# Fitting a minibinder to the helical surface of Q9ZU90

A phenylalanine on the target, the protein with UniProt accession Q9ZU90, offers its ring to several binder side chains at once. Nearby lies a patch of valine, leucine and methionine, bordered by charged residues. A 100-residue minibinder covers this site mainly with its second and fourth helices.

Target sequence: MKTELEEEEEEEWRSVHEVLLIVLPYLHSLFELLSMIRVSRSLRDAIRDETALWTKLVIEPPLSSRLTDDILSEFSSKSAGKLKTLILRQCLMVTNKGLRRVVDANPLITKIIVPGCSGLTPEGIMECVESLSKNNHKLETLHINGVNGFTKQHLSALYTYLSSEGTIDLEVCPKCDEVRMIPSCSRESCNQKQRKCRGCWLCIPRCAECAVCLVGSDTESQEAACGNDDVLCLECWLVLPKCRFCNKPYCTNHSSRRHEIAITDAASRPSFECEACYYRAGTNPYEVDYQI

Starting binder sequence: TDQERINDYQQEANELQDEGNYDLAVLLFFLAILISREHNDKTMVAQIYNRLATLFSQMGNHFLAIYWYFLALDVATELGDEEMIQDVRDELERIKSQHE

The two are predicted to dock like this:
């Protein structure tokens, strides 16, 4: 017969386990999962035992920079071959071999989303997709923007392995004839068959924040702090935080480049200094000439 | 209502955290986050990020505490919540002084 202490421990554990099963399907990133496994041994062990949890593997910043092929293989093995969705954002240390290993162990994958994984090549992607197709399996989603060197022949071949509704995030740019990502434009005038704004980032000037095109005589662009001649539409410029010295904002993707300025007055708003202003001030021997 | 559920989960999680029952506290905080994100309740999300950071600080996991504090700071800055911004910065400085 169980003691009262044993019954109380079982009830508490079952309550924790029941809530865990509700939360786990909604975890967005590996970092959230890692945060849970670092709470206690009991929670870590409960998570380890749930192999159904691993049908979706998502790795993104800040942890994506630490992901090696071996670590990727370790995490993917927890799915026991049931992985369906693989999302790797900016995982620069992952190679073709690491991706192939995951794909070979998980023949049910229907979504491969690997933006900014510059350690991958078109040939490595082709091999993975070919491997998945061997059992009449059809890939539904392939996002490979940031992998260099895709050609029209690669793109054509990839579509032979996708389902009829399958998507690839690259296409032939109608302006430069290169295989590129072509952003959609939310501008109302562009939603009605606008041909002049259809093109890649290199061919069509766009807002660095919302991707609306900046072509036409009645559109104004605003300079961003991001560099590389990045520009913003007025609407995004107005709402984005600005550098205290030059009044230029970073887009959301570059917000990590802010140099925060210490708050010395409780009524003062938080502010930052952009990299350009930060380094100019440090190299100006006179200190007082910020106008140039 | 979903707002009542969020408040109940957060309150119970706070009590569990104060009692040192971190397993259930973390899970209830995540439930509250999930519902708060669905309703775009950024104020609640920032508050829960801050509680998670405090929880990991109490456990001595300063790496995770700093991470959750940065998430709380990011949302508090977007909201213009100067009190939370200052509170989070004070906690980050306290953690840094303990590790140096």
């Amino acid at each position: 017969m169980k003691t009262e202490l044993e019954e109380e421990e079982e009830e508490e554990w079952r309550s924790v386990h029941e809530v865990l099963l509700i939360v786990l399907p909604y975890l967005h990133s590996l970092f959230e999962l890692l945060s849970m496994i670092r709470v206690s041994r009991s929670l870590r062990d409960a998570i380890r035992d749930e192999t159904a949890l691993w049908t979706k593997l998502v790795i993104e910043p800040p942890l994506s920079s630490r992901l090696t092929d071996d670590i990727l293989s370790e995490f993917s093995s927890k799915s026991a071959g049931k992985l369906k969705t693989l999302i790797l954002r900016q995982c620069l240390m992952v190679t073709n071999k690491g991706l192939r290993r995951v794909v070979d162990a998980n023949p049910l994958i229907t979504k491969i989303i690997v933006p900014g994984c510059s350690g991958l090549t078109p040939e490595g992607i082709m091999e993975c997709v070919e491997s998945l197709s061997k059992n009449n399996h059809k890939l539904e989603t392939l996002h490979i923007n940031g992998v260099n060197g895709f050609t029209k022949q690669h793109l054509s071949a990839l579509y032979t392995y996708l389902s009829s509704e399958g998507t690839i995030d690259l296409e032939v740019c109608p302006k430069c004839d290169e295989v590129r990502m072509i952003p959609s434009c939310s501008r109302e005038s562009c939603n009605q068959k606008q041909r002049k704004c259809r093109g890649c980032w290199l061919c069509i000037p766009r807002c660095a924040e919302c991707a609306v095109c900046l072509v036409g005589s009645d559109t104004e662009s605003q300079e961003a702090a991001c560099g590389n001649d990045d520009v913003l539409c007025l609407e995004c410029w107005l709402v984005l935080p600005k550098c205290r010295f030059c009044n230029k904002p970073y887009c959301t993707n570059h917000s990590s480049r802010r140099h925060e300025i210490a708050i010395t007055d409780a009524a003062s708003r938080p502010s930052f200094e952009c990299e350009a202003c930060y380094y100019r001030a440090g190299t100006n021997p006179y200190e007082v000439d910020y106008q140039i | 209502t979903d707002q009542e559920r969020i408040n109940d989960y957060q309150q119970e999680a706070n009590e569990l955290q104060d009692e040192g029952n971190y397993d259930l506290a973390v899970l209830l905080f995540f439930l509250a986050i999930l519902i708060s994100r669905e309703h775009n309740d950024k104020t609640m999300v920032a508050q829960i990020y801050n509680r998670l950071a405090t929880l990991f600080s109490q456990m001595g996991n300063h790496f995770l505490a700093i991470y959750w504090y940065f998430l709380a700071l990011d949302v508090a800055t977007e909201l213009g919540d100067e009190e939370m911004i200052q509170d989070v910065r004070d906690e980050l400085e306290r953690i840094k002084s303990q590790h140096e």

All structures and binding effects here are computed, not measured, and may be mistaken. Each variant is built from and compared with the current lead, initially the starting binder.

## Helix 2 and the edges of the site

The first variant combines Leu28→Met and Glu82→Gln. Binder Leu28, in helix 2, only grazes target Val19, while Glu82, in helix 5, rests on target Pro270. Predicted binding is essentially unchanged, and the lead stays. The flexible methionine settles against Val19, but the glutamine merely brushes Pro270 and its neighbours, so small effects may cancel.

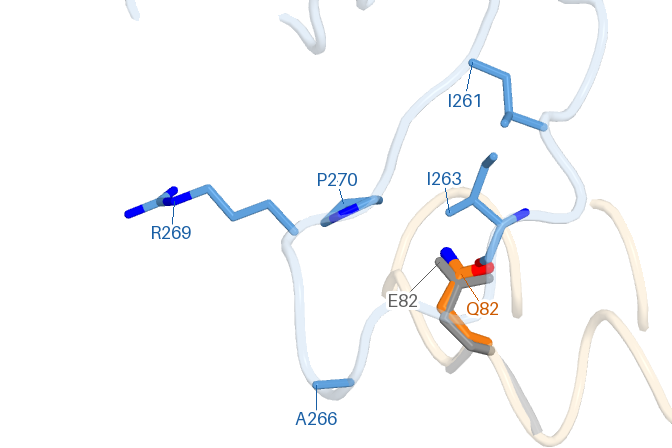
Glu82→Gln is shown by target Arg269 and Pro270, with the old side chain overlaid in gray, the new one in orange and target residues in blue. Dashes in these pictures mark polar contacts in a single prediction; the description keeps to bonds found in a majority of the models.

Leu28→Met is next joined by Leu34→Phe and Tyr67→Trp. Binder Leu34 lies against target Tyr26, and binder Tyr67 against Pro62 and the site's prominent ring, Phe31. The model finds little difference, and none is kept. The binder shifts: Met28 meets target Val19, Phe34 adds target Glu32, and Trp67 trades Pro62 for target Leu63, Arg66 and Ile71. Losses elsewhere, including a hydrogen bond to target Glu12, may offset these additions.

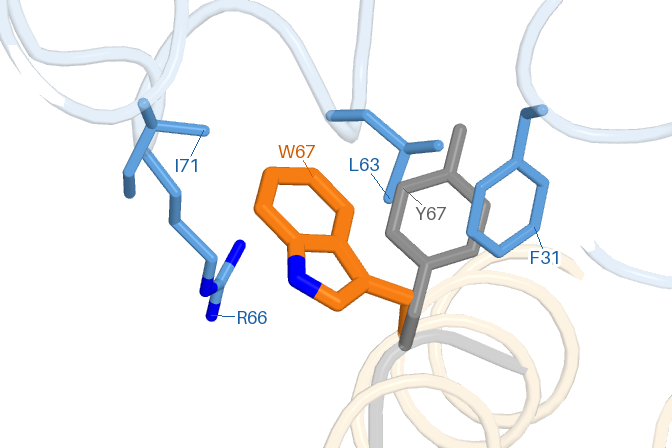
Tyr67→Trp is shown with target Phe31, Leu63, Arg66 and Ile71.

Leu34→Phe alone places an aromatic ring where leucine meets target Tyr26. Binding is about as likely as before, by the model, so leucine stays. The ring reaches target Tyr26, Leu27 and Glu32, but binder Phe30 loses target Leu27, suggesting that packing is simply redistributed.

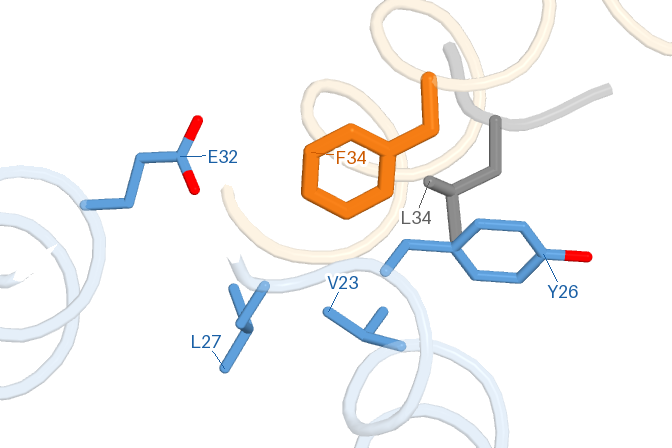
Leu34→Phe appears beside target Val23, Tyr26, Leu27 and Glu32.

Leu34→Ile gives the same partner of target Tyr26 a branch nearer its backbone. The result is a predicted gain, and this variant becomes the current lead. Isoleucine still lies against Tyr26, so the contacts do not explain the improvement.

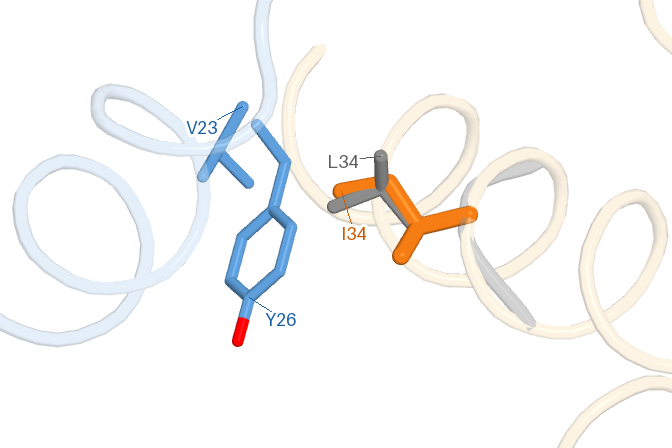
Leu34→Ile is drawn with target Val23 and Tyr26.

## The aliphatic patch and the surface around Phe31

With Ile34 in place, Leu27→Ile is paired with Leu71→Trp. Binder Leu27 nestles among target Val16, Val19, Leu20 and Met36, whereas binder Leu71, in helix 4, scarcely reaches target Phe31 and Pro62. By the model, this variant is less likely to bind, and it is dropped. In a shifted pose, tryptophan engages Phe31 and Pro62, but isoleucine gives up Val16 and Met36 while adding target Leu43. Either a poorer fit in the patch or tryptophan's bulk could be responsible.

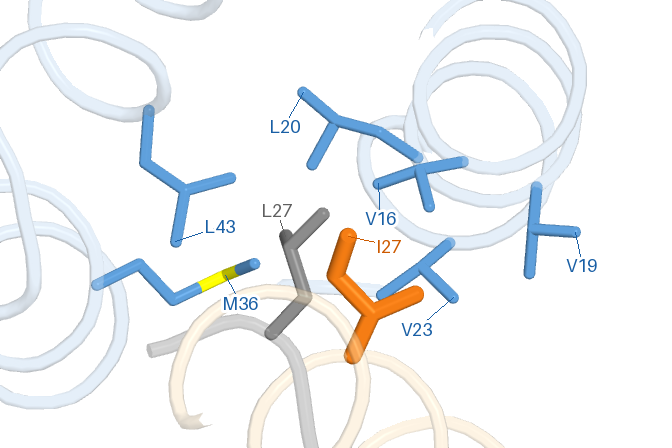
Leu27→Ile is shown among target Val16, Val19, Leu20, Met36 and Leu43.

Another variant carries Leu71→Phe and Glu82→Gln. Both old side chains make only glancing contact, the leucine with target Phe31 and Pro62 and the glutamate with target Ala262. A predicted gain makes this the current lead. The binder shifts, Phe71 sits against Phe31 and Pro62, and Gln82 has no lasting partner. Better aromatic packing is a plausible cause, although neither substitution is tested alone.

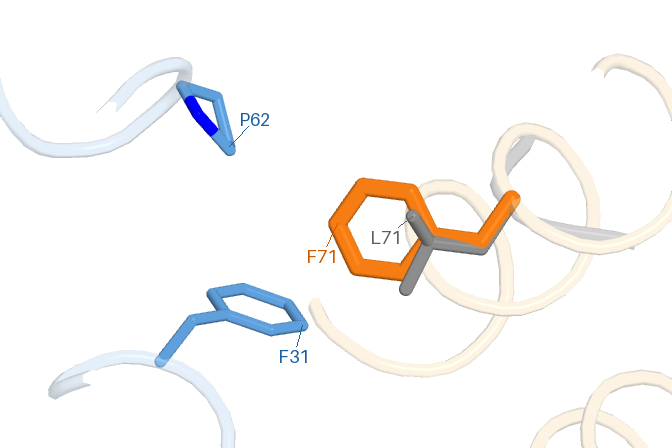
Leu71→Phe appears with target Phe31 and Pro62.

Leu27→Tyr alters the binder residue surrounded by target Val16, Val19, Leu20 and Met36. The predicted loss is large, and leucine is retained. The model cannot place this variant reliably, so its contacts are unknown. A bulky ring with a polar hydroxyl probably fits badly in so snug and oily a space.

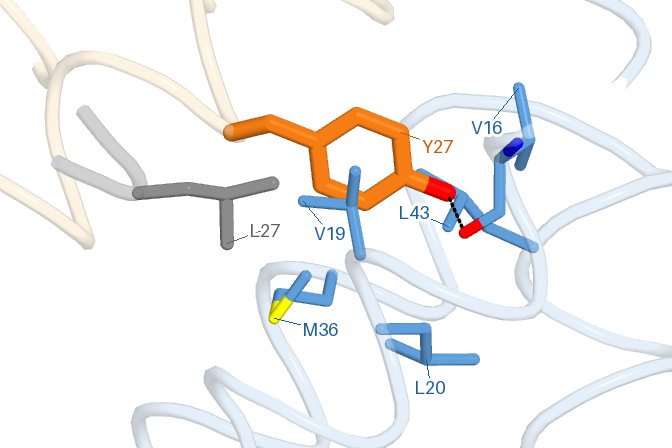
Leu27→Tyr is drawn with target Val16, Val19, Leu20, Met36 and Leu43.

Ile34→Phe and Tyr67→Trp replace binder side chains that touch target Val23 and Tyr26, and target Phe31 and Pro62, respectively. The pair brings a predicted loss and is discarded. Phe34 adds target Leu27, while Trp67 again leaves Pro62 for target Leu63, Arg66 and Ile71. As the pose moves, binder Phe71 also loses Pro62, and binder Asp74 loses its salt bridge to target Arg258. Tryptophan may disturb packing that the starting binder lacks, which would explain why it is tolerated there.

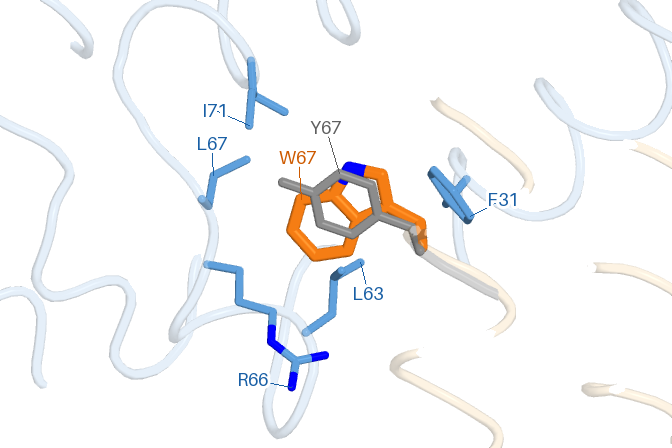
Tyr67→Trp is shown near target Phe31, Leu63, Arg66, Leu67 and Ile71.

## The flanks and the charged rim

The next variant combines Asp23→Glu, Ile34→Phe, Leu64→Phe, Phe70→Gln and Gly80→Asp. In the lead, Asp23 hydrogen-bonds to target Ser40, Ile34 touches target Val23 and Tyr26, Leu64 meets target Phe31 and Arg38, and Phe70 rests on target Glu260. Binder Gly80 has no stable partner. The combination is more likely to bind, by the model, and becomes the current lead.

In the shifted complex, Glu23 keeps the hydrogen bond and reaches target Val16 and Leu43, despite nearing the like charge of target Glu12. Phe64 extends to target Leu34 and Ser35, and Asp80 meets target Pro241. Phe34 retains only Tyr26, and Gln70 disengages. The greater reach at positions 23 and 64 may help, but no single substitution can take the credit.

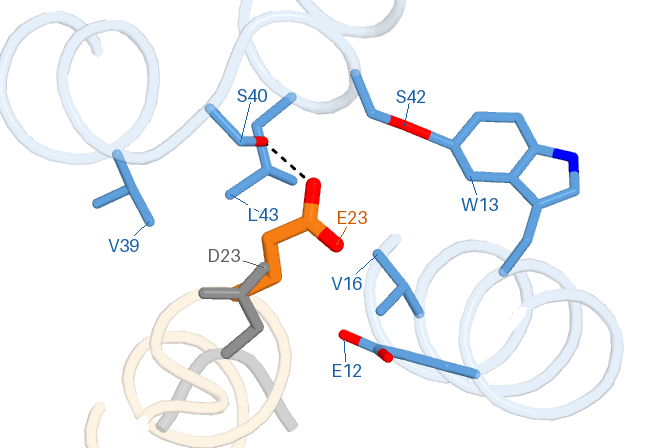
Asp23→Glu appears among target Glu12, Val16, Ser40 and Leu43.

Met59→Leu and Asn61→Glu change a binder residue lying on target Val39 and a loop residue skimming target Arg38. The prediction hardly moves, so the lead stands. Leucine preserves the Val39 contact, and glutamate forms a salt bridge with Arg38. Such a pair may barely repay the cost of displacing water from its charges.

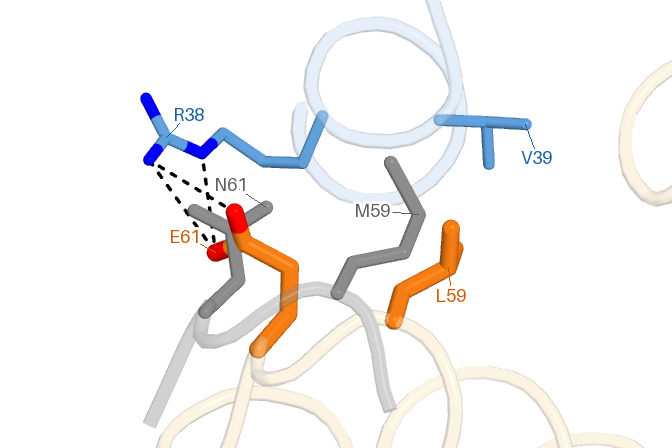
Met59→Leu and Asn61→Glu are drawn with target Arg38 and Val39.

Glu23→Met, Leu31→Met and Phe34→Met come together in helix 2. Binder Glu23 hydrogen-bonds to target Ser40, Leu31 contacts target Ile22 and Val23, and Phe34 contacts target Tyr26. A predicted loss follows, and the variant is set aside. The methionines keep much the same neighbours, but the hydrogen bond disappears and binder Leu27 loses target Leu20 and Met36. Both changes may contribute, as may the cost of ordering flexible side chains.

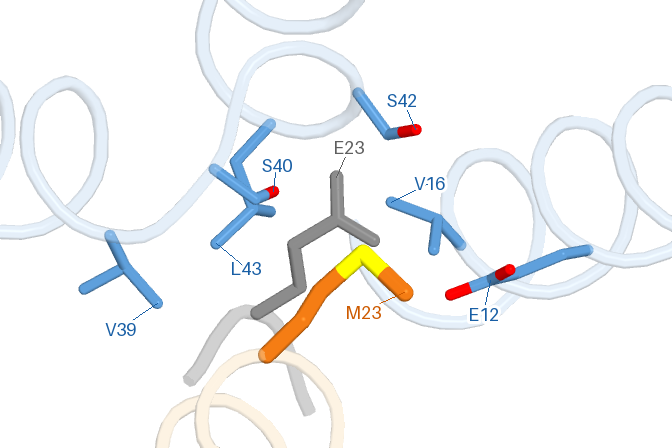
Glu23→Met is shown beside target Glu12, Val16, Ser40 and Leu43.

Asn61→Glu by itself changes the binder residue that skims target Arg38. It yields neither a predicted gain nor a loss and is not adopted. The salt bridge forms again, suggesting that Leu59 is not masking a benefit in the earlier pairing.

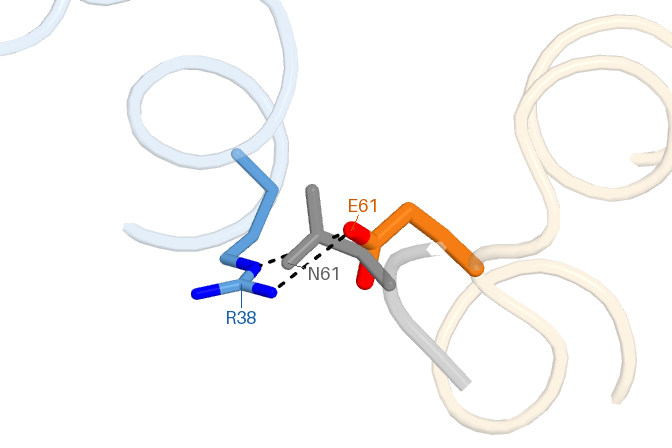
Asn61→Glu appears next to target Arg38.

Another variant brings together Ile33→Leu, Gln82→Glu and Arg89→Glu. Binder Ile33 has no consistent target contact, Gln82 rests on target Pro270, and Arg89 grazes target Glu260. Modelled binding stays level, leaving the lead in place. Leu33 brushes target Glu32, and Glu82 keeps Pro270. Glu89 forms a salt bridge with target Arg269 but lies near Glu260, so attraction and repulsion may balance.

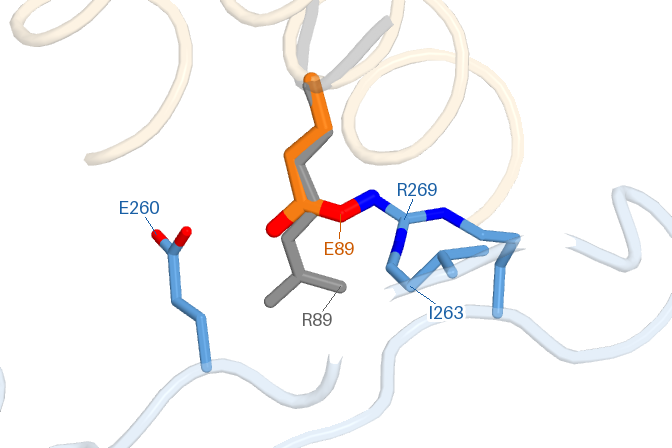
Arg89→Glu is drawn with target Glu260, Ile263 and Arg269.

Met59→Leu returns alongside Phe63→Glu. The binder's methionine touches target Val39, and its phenylalanine lies against target Leu63 and Arg66. This variant is no more or less likely to bind, by the model, and is not carried forward. Leu59 keeps Val39, while Glu63 exchanges the ring's packing for a salt bridge to Arg66, apparently an even trade.

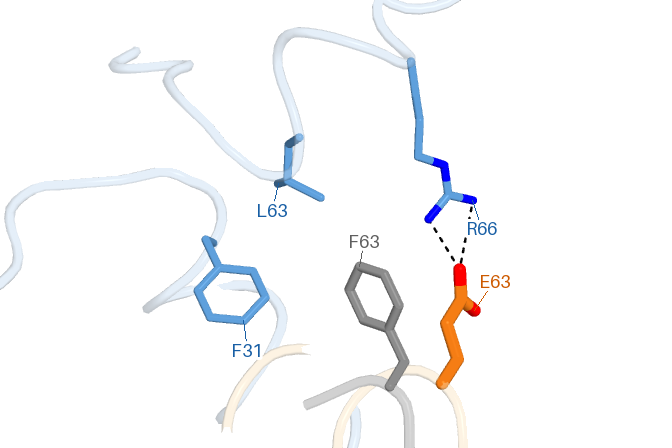
Phe63→Glu is shown with target Phe31, Leu63 and Arg66.

## The whole interface

The best design overall carries Asp23→Glu, Leu34→Phe, Leu64→Phe, Phe70→Gln, Leu71→Phe, Gly80→Asp and Glu82→Gln. Its interface is confidently modelled, and its predicted gain over the start is large.

Final binder sequence: TDQERINDYQQEANELQDEGNYELAVLLFFLAIFISREHNDKTMVAQIYNRLATLFSQMGNHFFAIYWYQFALDVATELDDQEMIQDVRDELERIKSQHE

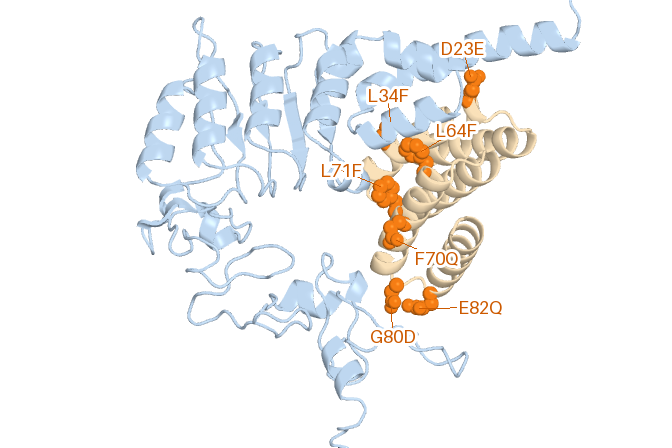
The final complex shows the target in pale blue and the binder in pale orange, with substituted side chains as orange spheres.

The predictions favor two largely hydrophobic contact faces. On binder helix 2, they favor leucine at 27 in the aliphatic patch, a hydrogen-bond acceptor at 23 for target Ser40, and a hydrophobic residue at 34 against target Tyr26. Isoleucine at 34 is the only substitution to give a predicted gain alone, although the best design has phenylalanine there. On helix 4, they favor Phe64, Tyr67, Trp68 and Phe71 gathered around target Phe31, with Trp68 also hydrogen-bonding to target Ser35. Added salt bridges at the rim bring no clear predicted benefit. The changes to avoid are tyrosine at binder position 27 above all and, less certainly, Ile27 with Trp71, Trp67 alongside Phe34 and Phe71, and methionines together at 23, 31 and 34.